The target is the lactose-specific EIIA component of the phosphotransferase system from Bacillota. The site is a helical surface that mixes hydrophobic, charged and polar residues, and the binder is a nanobody.

Target sequence: MTKDEITMLGFEIVAYAGEARSKLIEALEAAKKGDYDKAETLCQSANQSILEAHKAQTSLLQEEATGSDIAFSVTLMHGQDHLMTTLLLQDMMKHLIELYKRG

Starting nanobody: QVQLQESGGGLVQPGGSLTLSCAASGYTMKWYESGWFRQAPGKENEGVAAINHNNTSSTYADSVKGRFTISRDNAKDTVYLRMNSLKPEDTAIYYCASEMRRPSQAFYVWYWGQGTQVTVSS

Here is the predicted structure of the unmutated complex.
């Protein structure tokens, strides 16, 4: 893949991981207001956005597995950072929502 | 509530030009990675162009390279997509998208625009 292709792939990862993060933050706001059904719906919607980010990441891994060189891209690193921090937030969501339920 | 708003879409003949604009409504925002996506009928959403926060790097899909130019005017907090040499296959809903935050916030949030239709037809 060229540097431009990798950079566009990185931007796509930023977009879908960012979308997921925004939904998880909105889920926390809903849970803060006591709307736990909305929070759950938003968490499930964030899952779909994370799946889209993983599709883009998977094509990068497949390209590397063929022995091709992967050019460095700051935008790709930014996308990976967003995806990993969003996955951490996703893992914490159950605990954070439980805290809101207990008051 | 912050929303991104696109403008400048419309009907244009093949070979024509349009410039799309994208601005946030409401608050002054700090913008980070920004860009444009498009979705043609029956197709998946695809990235078109991206620009980094300080305007030092821009990236384009192969299908639009050389014809489209993304830019940002930091004084106006507006992102543009100048589209030249338009083809029927460029017909799509174009979405602006960006990471943005208010200056008082600790982290960026992703926003999608509402979309603007571009139709290239004779």
């Amino acid at each position: 893949m060229t540097k431009d292709e990798i950079t566009m792939l990185g931007f796509e990862i930023v977009a879908y991981a960012g979308e997921a993060r925004s939904k998880l933050i909105e889920a926390l706001e809903a849970a803060k207001k006591g709307d736990y059904d909305k929070a759950e719906t938003l968490c499930q919607s964030a899952n779909q956005s994370i799946l889209e980010a993983h599709k883009a990441q998977t094509s990068l891994l497949q390209e590397e597995a063929t022995g091709s060189d992967i050019a460095f891209s700051v935008t790709l690193m930014h996308g990976q950072d967003h995806l990993m921090t969003t996955l951490l937030l996703q893992d914490m969501m159950k605990h954070l929502i439980e805290l809101y339920k207990r008051g | 509530q912050v929303q991104l708003q696109e403008s400048g879409g419309g009907l244009v003949q093949p070979g024509g030009s349009l410039t799309l604009s994208c601005a946030a409504s409401g608050y002054t925002m700090k913008w980070y990675e920004s860009g444009w996506f498009r979705q043609a009928p029956g197709k998946e959403n695809e990235g078109v162009a991206a620009i980094n926060h300080n305007n030092t790097s821009s990236t384009y899909a192969d299908s639009v390279k050389g014809r489209f130019t993304i830019s940002r005017d930091n004084a106006k907090d507006t992102v543009y997509l100048r589209m030249n040499s338009l083809k029927p296959e460029d017909t799509a809903i174009y979405y602006c998208a960006s990471e943005m935050r208010r200056p008082s916030q600790a982290f960026y949030v992703w926003y999608w625009g509402q979309g603007t239709q571009v139709t290239v037809s004779s």

All structures and binding outcomes here come from computation, not experiment. Numbering is sequential along each chain rather than by an antibody scheme. Each trial mutates the parent, the best nanobody so far.

## Trial 1: Glu33Tyr + Thr59Leu

Glu33 in CDR1 rests against target Phe11, and Thr59 in CDR2 meets target Asp4, Thr7 and Met8. Predicted affinity decreases. No reliable pose emerges, so crowding by the larger side chains is only a possibility.

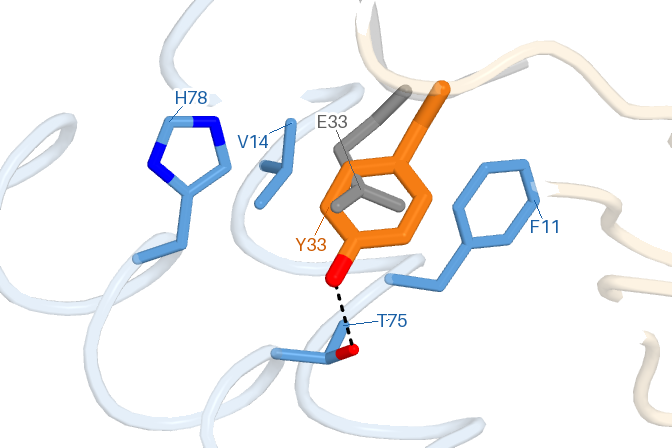
Glu33Tyr, with the old side chain gray, the new one orange, and target Phe11, Val14, Thr75 and His78 blue. Here and below, any dashes link polar atoms that lie close in one sampled model; the description keeps to bonds found in a majority of the models.

## Trial 2: Ser34Glu + Trp110His

Ser34 in CDR1 grazes target Phe11. Trp110 in CDR3 covers target Phe11, Val14, Ala15, Gly18 and Glu19, and its backbone hydrogen-bonds to Ser22. The calculation strongly disfavors the pair and cannot place the binder confidently. Added polarity near a hydrophobic patch may be responsible.

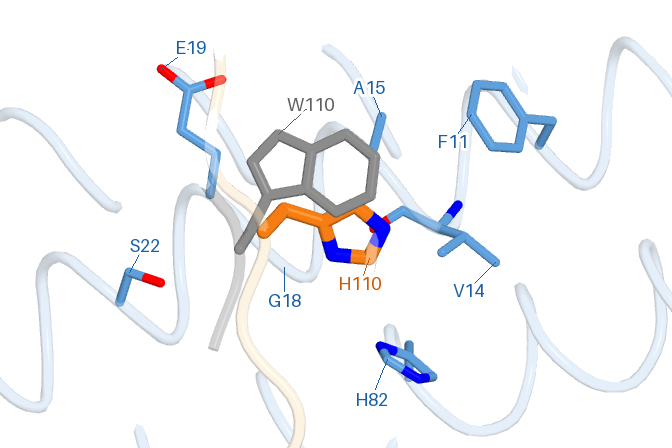
Trp110His beside target Phe11, Val14, Ala15, Gly18 and Ser22.

## Trial 3: Glu33Met + Thr59Val

Nonpolar residues replace Glu33, on target Phe11, and Thr59, on target Asp4, Thr7 and Met8. Predicted affinity is essentially unchanged, and the parent stays. Met33 also reaches target Thr75, while Val59 keeps threonine's contacts, probably because their shapes are similar.

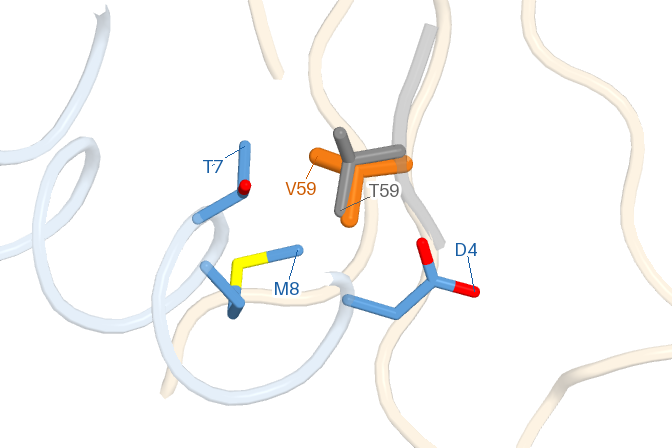
Thr59Val with target Asp4, Thr7 and Met8.

## Trial 4: Thr59Phe + Trp110Tyr

Thr59, by target Thr7 and Met8, gains a ring, while Trp110, lying along the target helix from Phe11 to Ser22, gets a smaller one. The combination is computed to be unfavorable. Without a trustworthy pose, contacts cannot explain why.

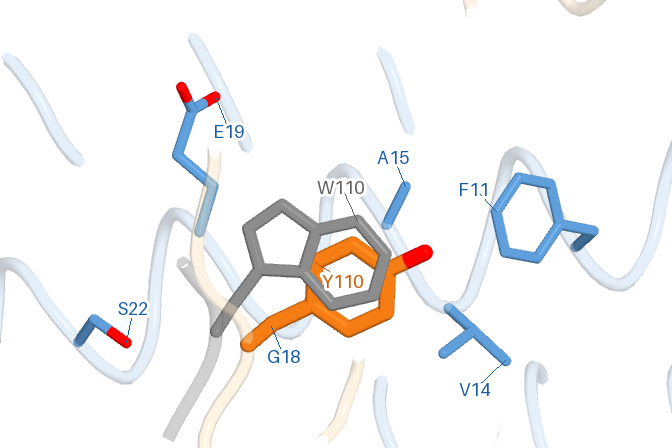
Trp110Tyr with target Phe11, Ala15, Gly18 and Ser22.

## Trial 5: Ser104Asp + Trp110Met

In CDR3, Ser104 has no steady contact, whereas Trp110 spreads across the target helix. The calculation shows no clear preference, so neither mutation is kept. Met110 retains target Val14, Ala15, Gly18 and Ser22 but leaves Phe11 and Glu19. Binder Glu33 gains a hydrogen bond to target Thr75, and binder Trp112 loses one to target Glu19. The indole appears replaceable.

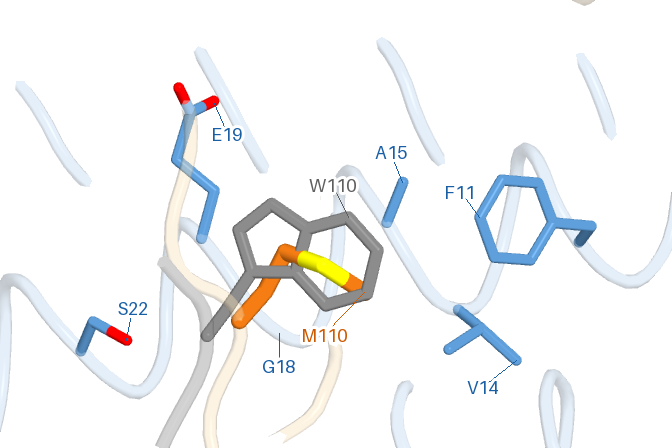
Trp110Met with target Phe11, Val14, Ala15, Gly18, Glu19 and Ser22.

## Trial 6: Gly35Leu + Ala50Ile

Gly35 in CDR1 just reaches target Phe11, and Ala50 in CDR2 sits against the same ring. Predicted affinity decreases sharply, and the pose is uncertain. These small residues may leave room that the ring needs.

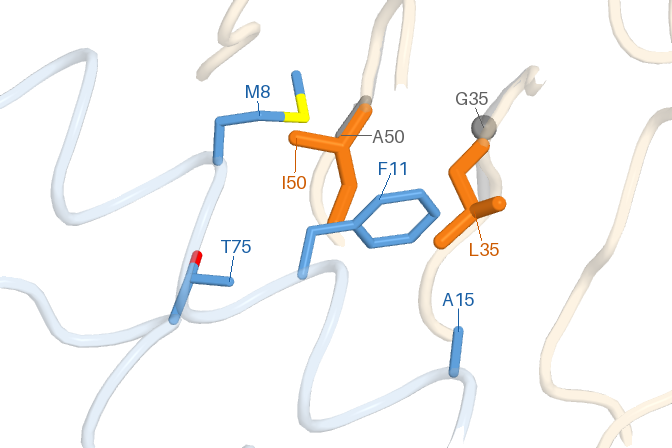
Gly35Leu + Ala50Ile laid onto the parent's pose, with target Met8, Phe11, Ala15 and Thr75.

## Trial 7: Tyr32Phe + Gly35Arg

Tyr32 in CDR1 leans on target His78, and Gly35 borders target Phe11. This variant is strongly disfavored by the calculation, with no dependable pose. A long, charged side chain replacing glycine seems a likelier cause than the lost hydroxyl, though neither is tested alone.

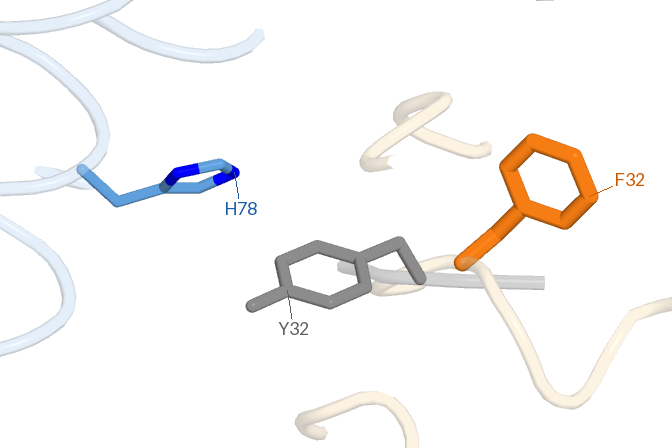
Tyr32Phe superimposed on the parent's pose, beside target His78.

## Trial 8: Glu33Asp + Gly35Asp

Glu33 contacts target Phe11, which Gly35 only brushes. The two aspartates are computed to be highly unfavorable. The binding geometry is unresolved, but burying a carboxylate beside the ring would plausibly be costly.

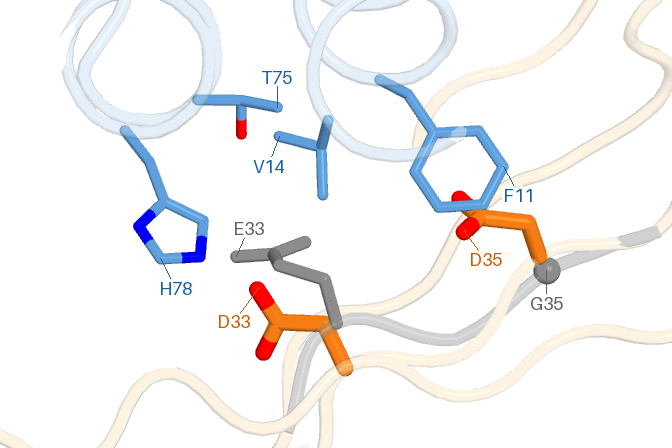
Glu33Asp + Gly35Asp overlaid on the parent's pose, with target Phe11, Val14, Thr75 and His78.

## Trial 9: Ser34Met + Ala50Val

Both residues neighbor target Phe11, Ser34 marginally and Ala50 directly. Predicted affinity decreases, and no convincing pose is found. Extra bulk around the ring is again a possible cause.

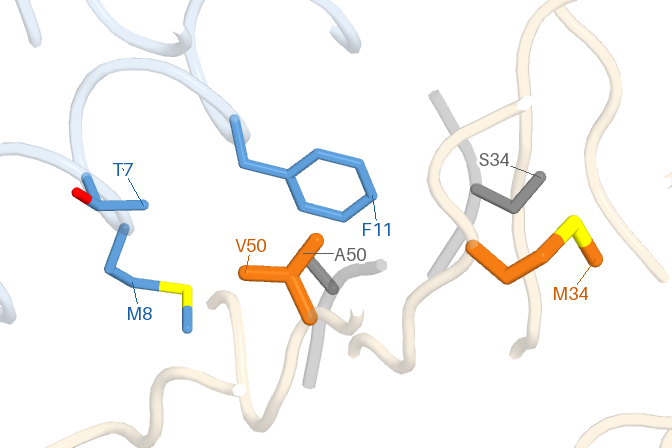
Ser34Met + Ala50Val with target Thr7, Met8 and Phe11.

## Trial 10: Trp110Ala

This mutation strips the indole from a residue touching target Phe11, Val14, Ala15, Gly18 and Glu19. Predicted affinity increases greatly, and the variant becomes the parent.

Ala110 sits against target Ala15 and Gly18, keeps its backbone bond to Ser22 and adds a backbone-to-backbone hydrogen bond with Gly18. The backbone of binder Tyr108 now bonds to target Arg21, and binder Trp112 switches its hydrogen bond from target Glu19 to the Ala15 backbone. Binder Ala50 gains target Met8, while binder Tyr32 and Gly47 lose target His78 and Glu12, respectively.

Alanine probably lets CDR3 settle closer to the helix, where target Gly18 has no side chain in the way. Histidine, tyrosine and methionine may all be too large to allow this.

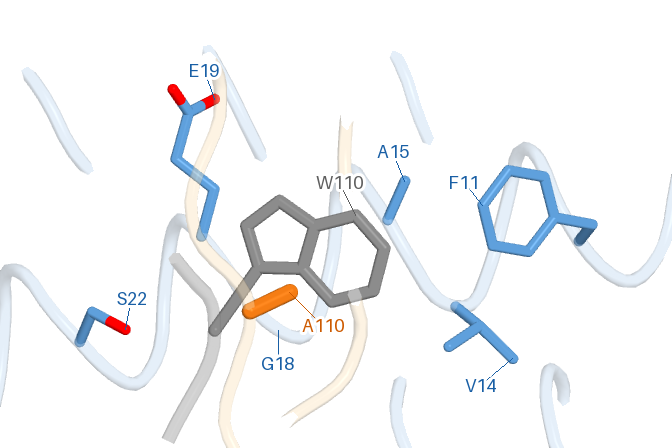
Trp110Ala with target Phe11, Val14, Ala15, Gly18, Glu19 and Ser22.

## Trial 11: His53Val + Thr56Gly

Neither CDR2 residue touches the target consistently. The pair is favored by the calculation and carried forward. The new residues also lack steady contacts, but binder Tyr32 regains target His78, and the binder's Gly47 backbone again bonds to target Glu12. Binder Lys65 adds packing against target Asp4, and binder Ala50 leaves target Met8. The effect looks indirect, perhaps through loop shape.

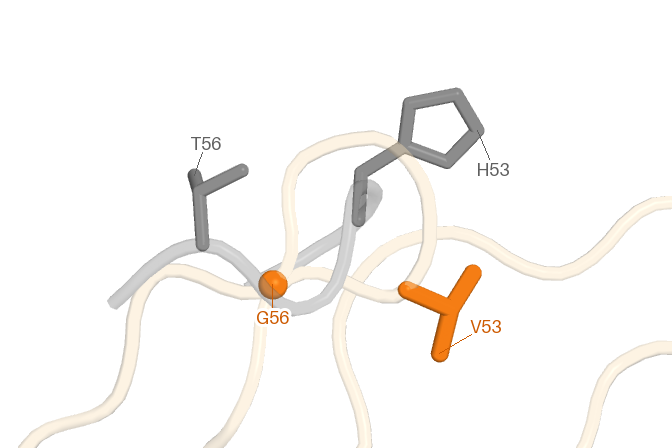
His53Val + Thr56Gly, with no target residue near enough to draw.

## Trial 12: Phe107Arg + Tyr111Arg

In CDR3, Phe107 skims target Arg21 and Tyr111 skims target Ser22. Predicted affinity decreases steeply. Arg111 hydrogen-bonds to Ser22 and polar contacts appear elsewhere, but Arg107 has no stable partner, and binder Tyr108 and Val109 both lose target Arg21. Repulsion from that arginine may displace the loop.

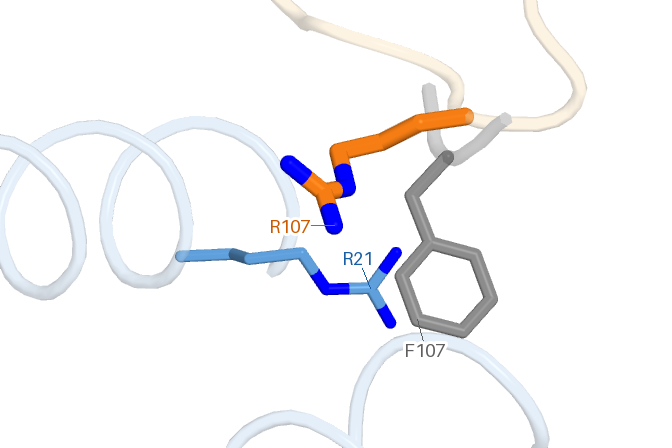
Phe107Arg with target Arg21.

## Trial 13: Ser34His

Ser34 lies at the fringe of target Phe11. Histidine here is computed to be unfavorable. It touches the ring just as lightly, while binder Phe107 and Tyr111 gain packing and Lys65 loses some. These shifts offer no clear explanation.

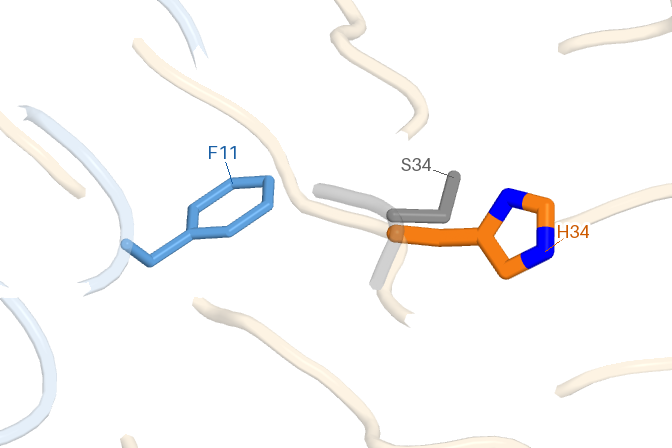
Ser34His with target Phe11.

## Trial 14: Glu99Gln + Phe107Asp

Glu99 in CDR3 contacts target Val14 and hydrogen-bonds to target His78 and His82; Phe107 grazes target Arg21. The calculation strongly disfavors the pair. Gln99 keeps the hydrogen bonds but no longer packs against the histidines, and Asp107 only brushes target Arg21 and Ile25. Despite gains elsewhere, binder Tyr32 loses its packing, and Gly47 and Tyr108 their backbone bonds. Either charge change could be unsettling the interface.

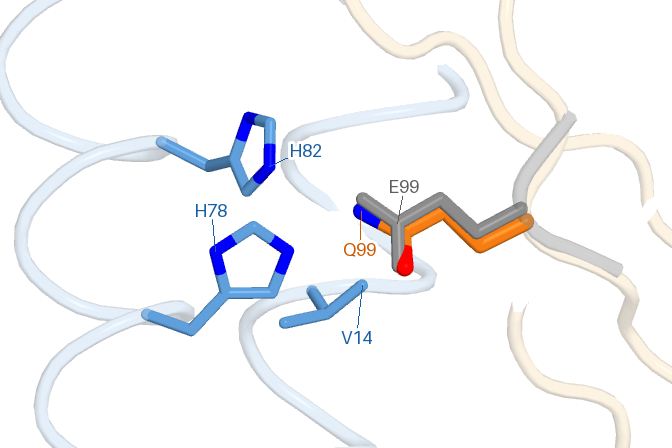
Glu99Gln with target Val14, His78 and His82.

## Trial 15: Glu33Leu + Phe107Ile

Aliphatic residues replace Glu33, against target Phe11, and Phe107, at the edge of target Arg21. Predicted affinity increases, giving a new parent. Leu33 touches both target Phe11 and Val14, while Ile107 lightly meets target Arg21 and Ile25. Leucine may fit this hydrophobic patch better than flexible methionine or bulky tyrosine, although the two mutations' contributions cannot be separated.

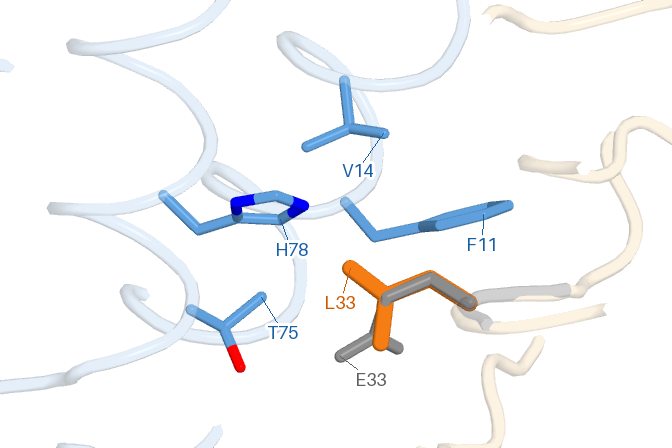
Glu33Leu with target Phe11, Val14, Thr75 and His78.

## Trial 16: Leu33Trp + Glu99Leu

Leu33 lies on target Phe11 and Val14, and Glu99 bonds to target His78 and His82. The result is computed to be very unfavorable, with no reliable pose. Leucine's side chain cannot hydrogen-bond to the histidines, and tryptophan may overfill the patch.

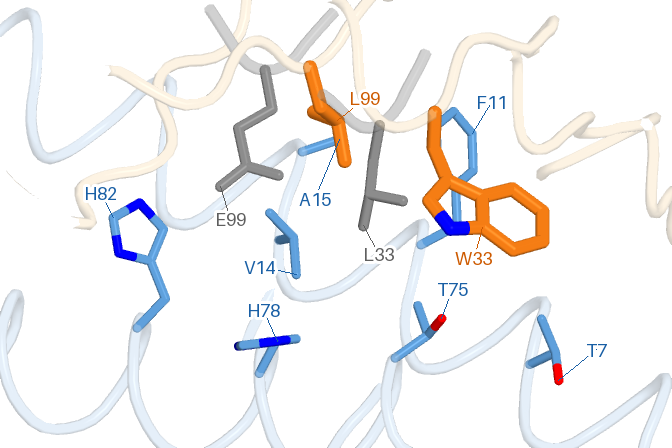
Leu33Trp + Glu99Leu with target Phe11, Val14, His78 and His82.

## Trial 17: Pro103Leu + Tyr108Glu

In CDR3, Pro103 has no lasting contact, and Tyr108 bonds through its backbone to target Arg21. Predicted affinity decreases markedly, and the binder's placement is uncertain. Losing the rigid proline or the aromatic ring might alter the loop's shape.

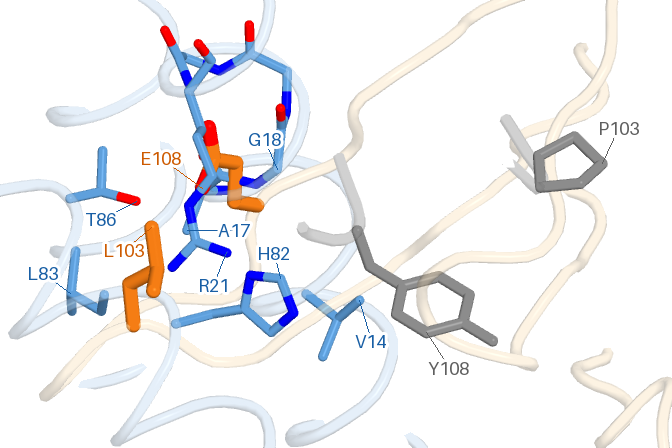
Pro103Leu + Tyr108Glu laid onto the parent's pose, with target Gly18, Arg21 and His82 among the residues drawn.

## The resulting design

The best design is the trial 15 variant, Glu33Leu + His53Val + Thr56Gly + Phe107Ile + Trp110Ala. Its predicted affinity is far above the starting nanobody's, and its interface is modelled with confidence.

Final sequence: QVQLQESGGGLVQPGGSLTLSCAASGYTMKWYLSGWFRQAPGKENEGVAAINVNNGSSTYADSVKGRFTISRDNAKDTVYLRMNSLKPEDTAIYYCASEMRRPSQAIYVAYWGQGTQVTVSS

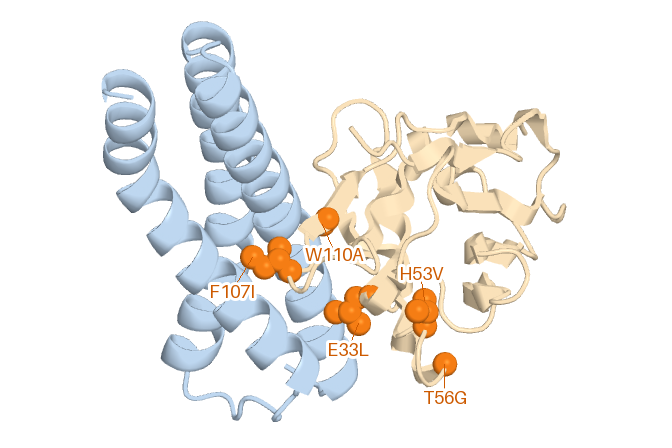
The final complex, with the target pale blue, the binder pale orange and the mutated side chains as orange spheres.

## What this target wants

The predictions most clearly favor a small residue at binder position 110, opposite target Ala15 and Gly18, with CDR3 backbone hydrogen bonds to target Gly18, Arg21 and Ser22. Around target Phe11, the favored design presents hydrophobic Leu33, Phe37 and Ala50. It keeps Glu99 as a charged hydrogen-bond partner for target His78 and His82, with binder Tyr32 also on His78. Binder Thr59 covers target Thr7 and Met8. In the framework, Trp112 lies over target Ala15, Tyr16 and Glu19, and Lys65 forms a salt bridge with target Asp4.

The calculations argue against bulk or charge at binder positions 34 and 35, larger residues at 50, aromatics at 33, charge at 107, and replacing Glu99. Most of these warnings rest on paired mutations, so they are less certain for any single position.